# Designing a minibinder against CsoR

A glutamine that hydrogen-bonds to the binder's backbone stands out in this largely helical site on CsoR, the copper-sensing transcriptional repressor of Bacillota. Elsewhere the site offers small alanines, a leucine-rich stretch and several arginines.

Target sequence: MEKGLCDEARARIINRFRRIEGQARGIQRMLAEHQDCREIIGQISALKAAVENAGKAFLIDYVEKCLEEELARGGDYRKTLREALSLLLTSRLS

Starting binder, 89 residues: SDAENRADLAEIRALLRRSQELQAELDAGDGSNAEEILAERDATLFEALRVMRRLVKRQSKERLAVLARPGGAVSPEEYEQQLREIEAE

A model of the two together, with the target as the first chain:
């Protein structure tokens, strides 16, 4: 178990991926219907951004939990928070 | 909107800079104001997290709207359900 992760945060990320799965199936339907290639590429780009947002939301949940636990113990959470926030600001999770 | 997203990013960066300044004050001080400085540092970090959640939620809605355009990957029914889920987070 990762430090600070709770069942609620895990459930949220699972639900986000269920939505992403449905969105990907929508793109399969667009392909089966022979929709315009530029439109499909635009939808793929939007799905990529949705995956990135899901990752950011998950990381925020993780960081918040870690911060709460470190404050309760008086620990040093500065490094972890800086790393997580820097990752979120660059919008890179790959 | 792009302007709102840029404003949130700038606010987050400013809050992180403030947190670093408060930490430097803690490191340099003799401990006489430590409780106040720690409280402000922690409040600043939690505010940065709050702004980040607002930004990510807005971006999620913006991406969902693109996916839900006519003929897109997300149907109107799916859009309404997914929008409710994002807003409930």
């Amino acid at each position: 178990m990762e430090k600070g992760l709770c069942d609620e945060a895990r459930a949220r990320i699972i639900n986000r991926f269920r939505r992403i799965e449905g969105q990907a199936r929508g793109i399969q339907r667009m392909l089966a219907e022979h929709q315009d290639c530029r439109e499909i590429i635009g939808q793929i780009s939007a799905l990529k951004a949705a995956v990135e947002n899901a990752g950011k939301a998950f990381l925020i949940d993780y960081v918040e939990k870690c911060l709460e636990e470190e404050l309760a113990r008086g620990g040093d959470y500065r490094k972890t928070l800086r790393e997580a926030l820097s990752l979120l600001l660059t919008s890179r999770l790959s | 909107s792009d302007a709102e997203n840029r404003a949130d990013l700038a606010e987050i960066r400013a809050l992180l800079r403030r947190s670093q300044e408060l930490q430097a004050e803690l490191d340099a001080g003799d401990g006489s104001n430590a409780e106040e400085i720690l409280a402000e540092r922690d409040a600043t970090l939690f505010e940065a997290l709050r702004v980040m959640r607002r930004l990510v939620k807005r971006q999620s809605k913006e991406r969902l709207a693109v996916l839900a355009r006519p003929g897109g990957a997300v149907s109107p029914e799916e859009y309404e359900q997914q929008l409710r889920e994002i807003e409930a987070e």

All structures and outcomes here are computed predictions, untested by experiment. Each step makes substitutions in the incumbent, the best binder so far.

1. Suppose the binder takes L16->M, M52->E and L67->Q, where L16 touches target L85, M52 touches target I60, L85, L88 and L89, and L67 touches target Q23 and A46. What happens to binding? Predicted binding decreases, and the start remains the incumbent. M16 adds target L88 and Q67 hydrogen-bonds to target Q23, while E52 trades its leucine contacts for a salt bridge to target R92. Putting charge into that oily patch may be the cost, though no substitution is isolated.

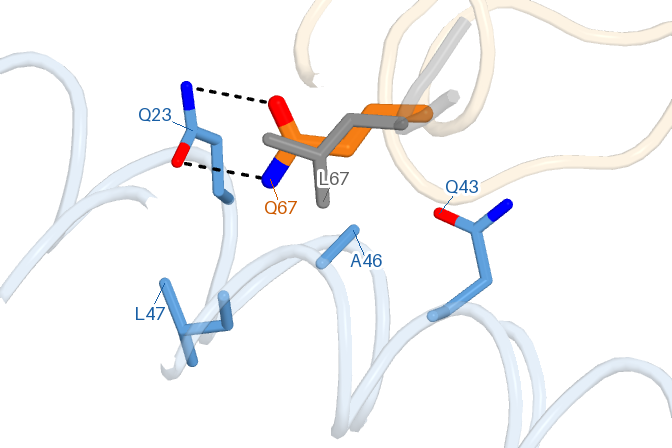
L67->Q beside target Q23, Q43, A46 and L47, with the old side chain gray, the new one orange and the target blue. In every panel, a dashed line is a polar contact in that particular model; a bond that most other predictions lack is treated as absent in the text.

2. Binder R63 rests against target A49. Is R63->H harmful or helpful to the complex? It is predicted to help, and it is kept. Histidine retains target A49 and adds N53, so a compact ring may suit this surface better than a long, charged chain.

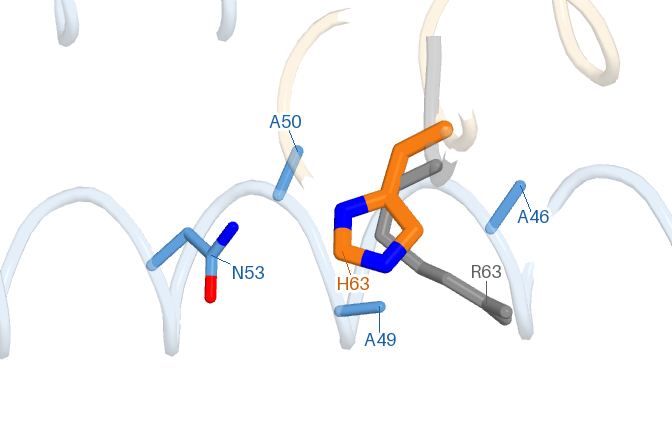
R63->H near target A46, A49, A50 and N53.

3. What is the likely effect of L16->F, V56->L and A73->H? Binder L16 touches target L89, V56 meets target N53 and A57, and A73 meets target G26, I27 and Q43. A large loss in binding is predicted, so the incumbent stays. F16 shifts to target L81 and L85, and L56 adds target K56 and I60. H73 reaches target Q23 and M30, while binder G71 loses its backbone bond to target Q35. The ring may crowd the binder's loop, but the blame could be shared.

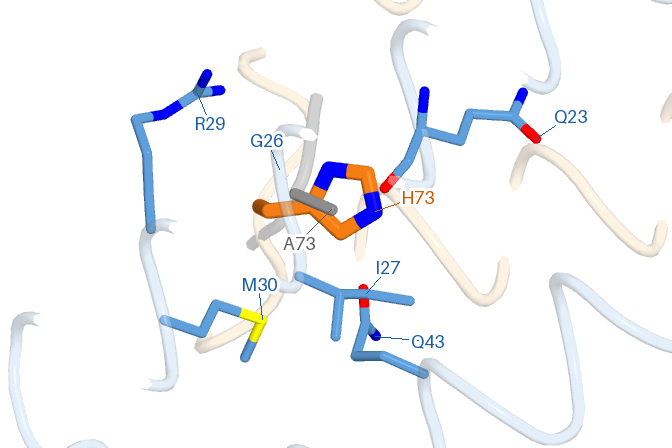
A73->H among target Q23, G26, I27, M30 and Q43.

4. Binder R13 has no lasting contact with the target. Could R13->Q give a tighter hold? No, the modelled hold stays similar, and the substitution is dropped. Glutamine makes no lasting contact either, which probably explains the indifference.

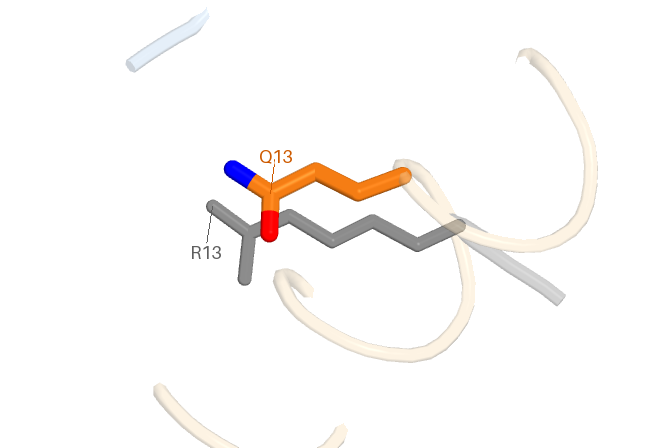
R13->Q, with no target residue close enough to draw.

5. Binder L9 lies against target L93. What happens to binding with L9->Y? Predicted binding stays put, as does the incumbent. Tyrosine keeps target L93 and hydrogen-bonds to K56, but packing lost elsewhere, on target E68 and I27, may offset that bond.

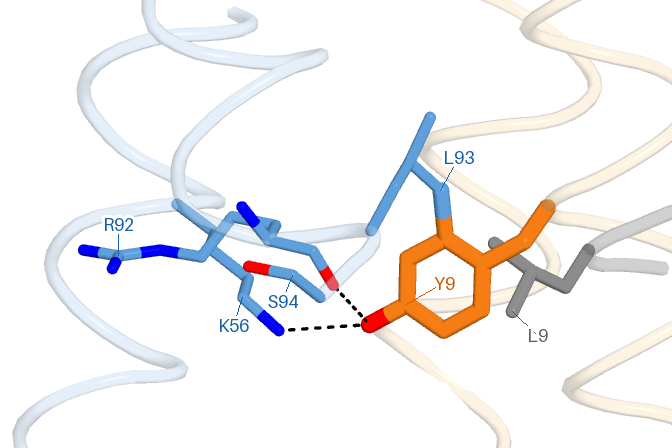
L9->Y near target K56, R92, L93 and S94.

6. Are S19->A, L38->M and D42->A harmful or helpful? Of these binder residues, only D42 steadily touches the target, at L71. The set is predicted to help, and all three carry forward. A42 still touches target L71 and the others gain no steady partner, so the contacts do not explain the gain. Alanine's preference for helices, or the removal of charge beside a leucine, may contribute.

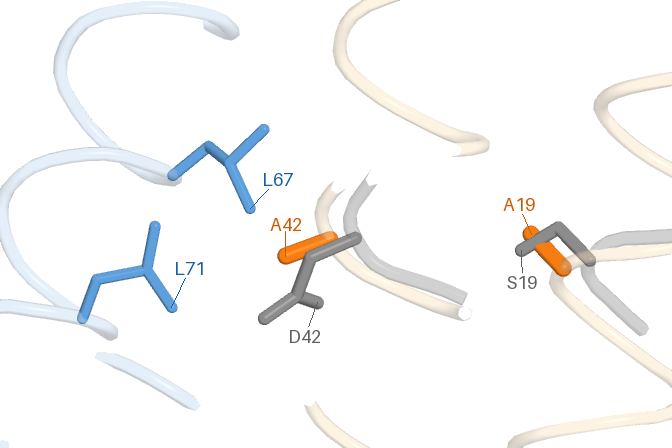
D42->A and S19->A with target L67 and L71.

7. Binder G71 hydrogen-bonds through its backbone to target Q35. What is the likely effect of G71->Y? No real change is predicted, and glycine stays. Tyrosine loses the bond and only grazes target M30 and Q35, suggesting that this bond is dispensable.

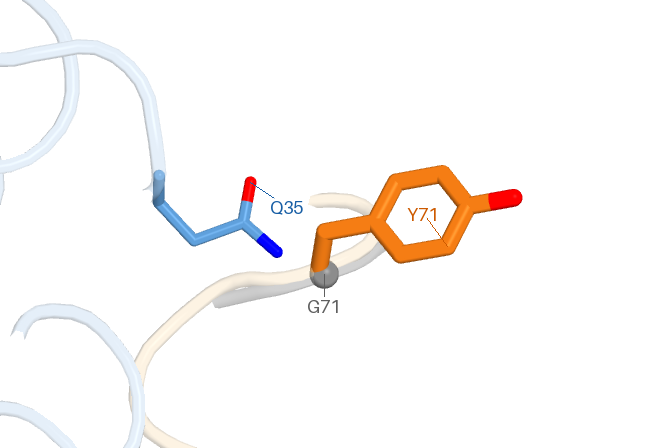
G71->Y beside target Q35.

8. Could L9->V, shortening the binder leucine that touches target L93, tighten the hold? No, the computed hold is similar, and leucine remains. Valine touches target S94 instead, so the exact fit at the target's tail seems to matter little.

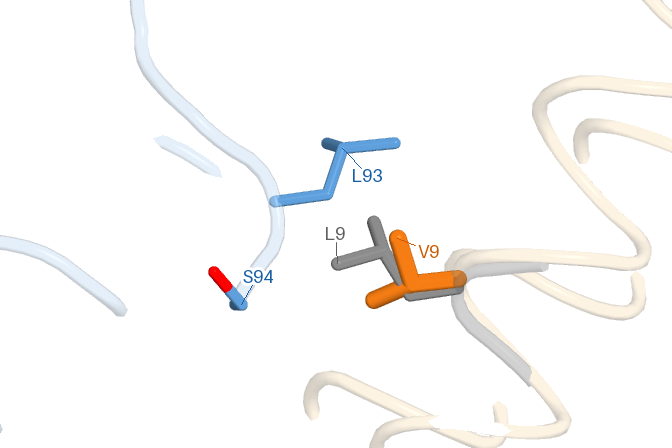
L9->V near target L93 and S94.

9. Suppose the binder takes L9->R, R41->H and L49->Y, where L9 touches target L93, R41 forms a salt bridge with target E70, and L49 touches target V63 and E64. What happens to binding? It is predicted to decrease, and the set is discarded. R9 has no steady partner, H41 meets target R78 and hydrogen-bonds to R82, and Y49 meets target I60 and hydrogen-bonds to E64. These polar bonds may not repay the packing lost on target V63, L89 and L93.

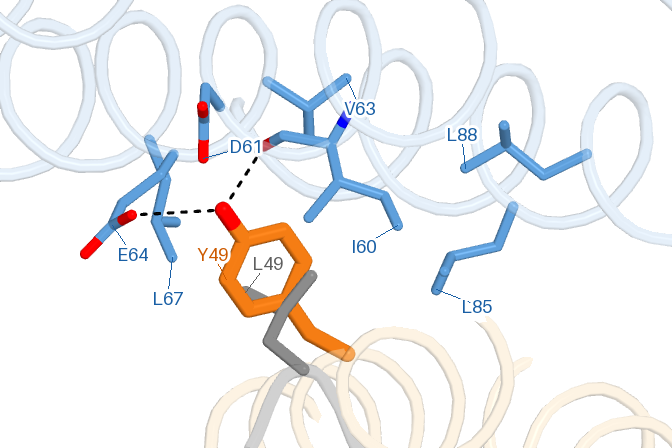
L49->Y among target I60, V63, E64, L67 and L88.

10. Binder E89 forms salt bridges with target R16 and R19. Is E89->W harmful or helpful? Neither: it is predicted to be roughly neutral, and glutamate stays. Tryptophan lies against target R12, R16, A57 and I60 and hydrogen-bonds to D61, apparently an even trade for the charge pairing.

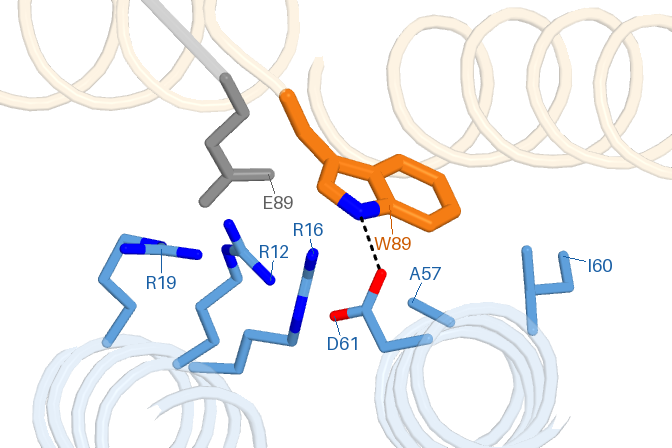
E89->W among target R12, R16, R19, A57, I60 and D61.

11. Binder L67 nestles against target Q23, Q43 and A46. What is the likely effect of L67->Y? A large loss in binding is predicted, so leucine stays. Tyrosine hydrogen-bonds to target Q23 and the backbone of A46 and L47, but leaves Q43, and binder S60 loses its bond to target N53. The ring is probably too bulky here, whatever bonds it adds.

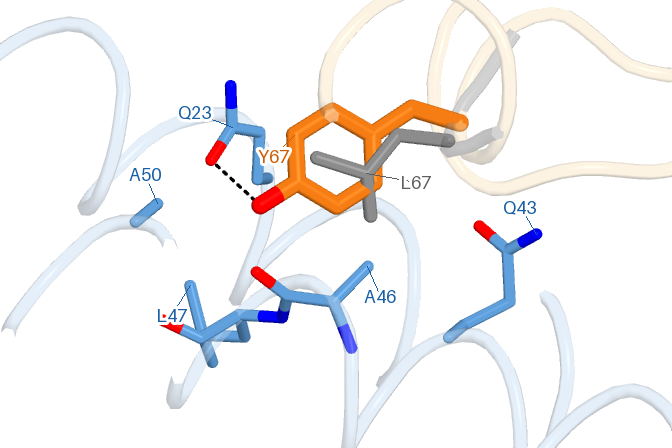
L67->Y among target Q23, Q43, A46, L47 and A50.

12. Could L49->W, V56->Y and G72->L give a tighter hold? Binder L49 touches target V63 and E64, V56 bonds through its backbone to target N53, and G72 brushes target M30 and Q43. No, the predicted hold is far looser, and none is kept. W49 adds target I60 and L67, Y56 trades its bond for target K56 and I60, and L72 presses on target M30 and Q43. Contacts with target E70 and L71 vanish, suggesting that the combined bulk shifts the binder's second helix.

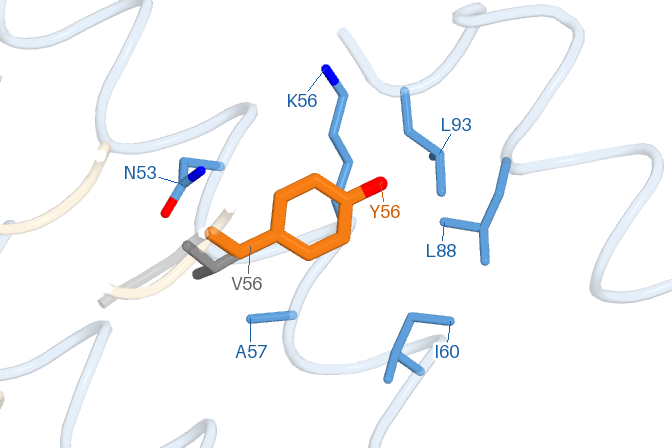
V56->Y near target N53, K56, A57 and I60.

13. Binder R41 pairs with the opposite charge of target E70. What happens to binding with R41->M? Predicted binding increases, making this the incumbent. Methionine settles on target L81 and L85, while binder L16 gains target L88, and binder A19 and Q20 gain target L85. Covering these leucines seems to outweigh the salt bridge and some lost packing on target L67 and L71.

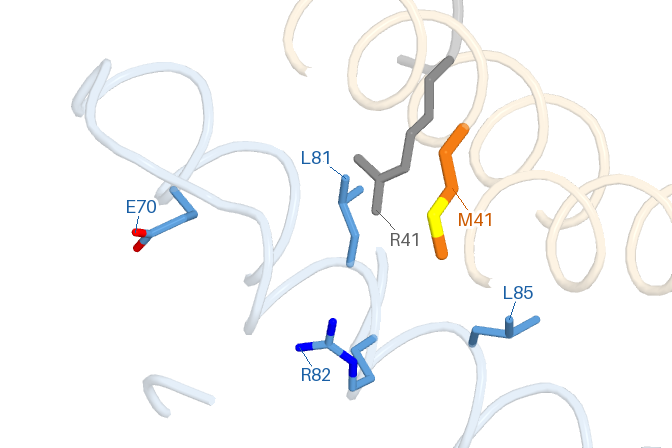
R41->M with target E70, L81, R82 and L85.

14. Are L16->V, L26->Y and M52->V harmful or helpful? Binder L16 touches target L88 and L89, L26 touches target R78, and M52 touches target I60 and L88. They are predicted to be harmful together, and the incumbent stands. Y26 adds a hydrogen bond to target R78, but both valines lose target L88, perhaps because they are too short.

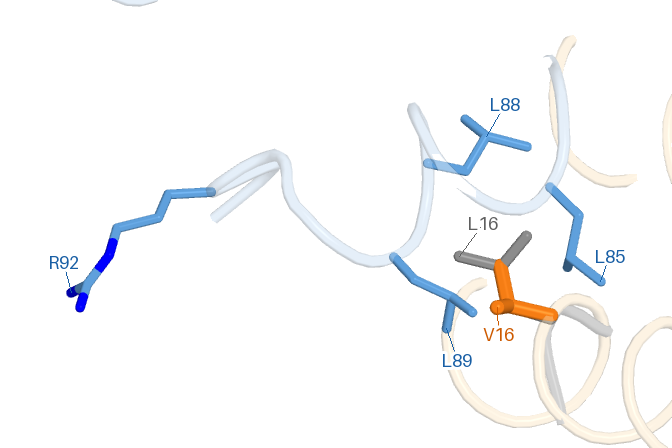
L16->V near target L85, L88, L89 and R92.

15. What is the likely effect of H63->M, R69->Q and A73->I? Binder H63 touches target A49 and N53, R69 forms a salt bridge with target E39, and A73 meets target G26, I27 and Q43. A loss in binding is predicted, so none carries forward. M63 keeps the same partners, Q69 only skims target Q43, and I73 adds target Q23 and M30. Binder G71 lets go of target Q35, as in step 3. Loop crowding or the missing salt bridge could be responsible.

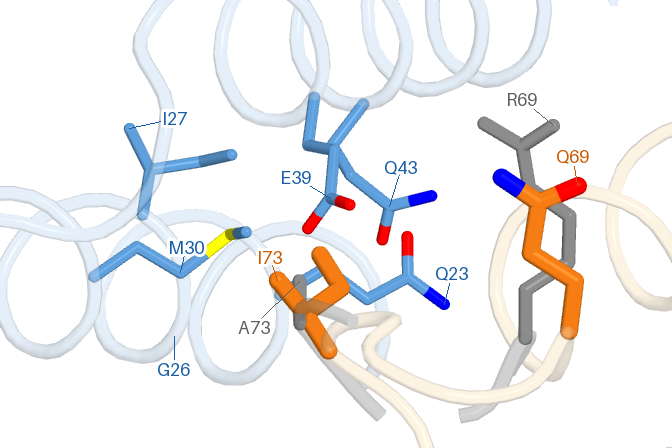
A73->I and R69->Q with target Q23, G26, I27, M30, E39 and Q43.

16. Could G71->M, at the binder glycine whose backbone bonds to target Q35, tighten the hold? No, the expected hold stays similar, and the incumbent is unchanged. The bond survives and methionine adds no contact, so the side chain here seems unimportant.

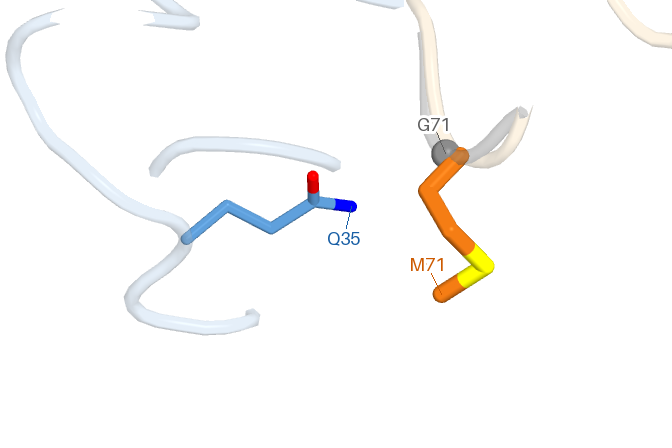
G71->M beside target Q35.

The best design carries S19->A, L38->M, R41->M, D42->A and R63->H. It is predicted to bind far better than the start, and its interface is modelled with confidence.

Final sequence: SDAENRADLAEIRALLRRAQELQAELDAGDGSNAEEIMAEMAATLFEALRVMRRLVKRQSKEHLAVLARPGGAVSPEEYEQQLREIEAE

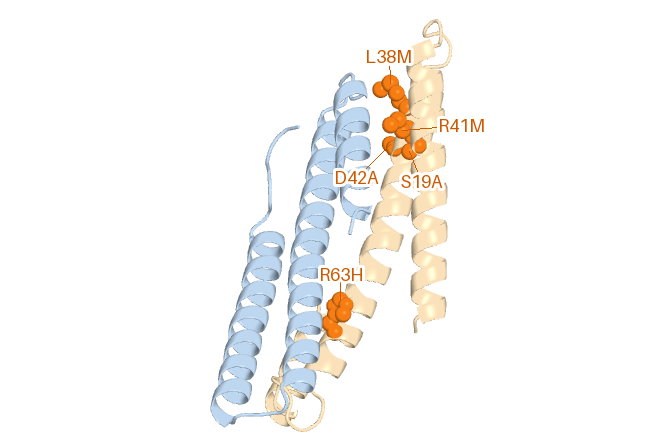
The final complex, with the target pale blue, the binder pale orange and side chains that differ from the start as orange spheres.

What does this target want? The predictions favor nonpolar cover for its leucine-rich stretch: binder M38, M41 and L45 around target L81, and binder L16, L49 and M52 around target L88. They favor histidine at binder 63, against target A49 and N53, and leucine over tyrosine at binder 67. Small binder residues V56, V66 and A73 make backbone bonds to target N53 or Q43. Charge pairs complete the interface, joining binder R53 to target D61 and E64, binder R69 to target E39, and binder E78 and E85 to target R29 and R19, respectively.

The clearest thing to avoid is tyrosine at binder 67. Bulk at binder 49, 56, 72 or 73, valine at 16 or 52, and charge at 52 also look unfavorable, though these appear only in combined substitutions. The single substitutions at binder 9, 13, 71 and 89 change little, and an extra hydrogen bond is no promise of better predicted binding.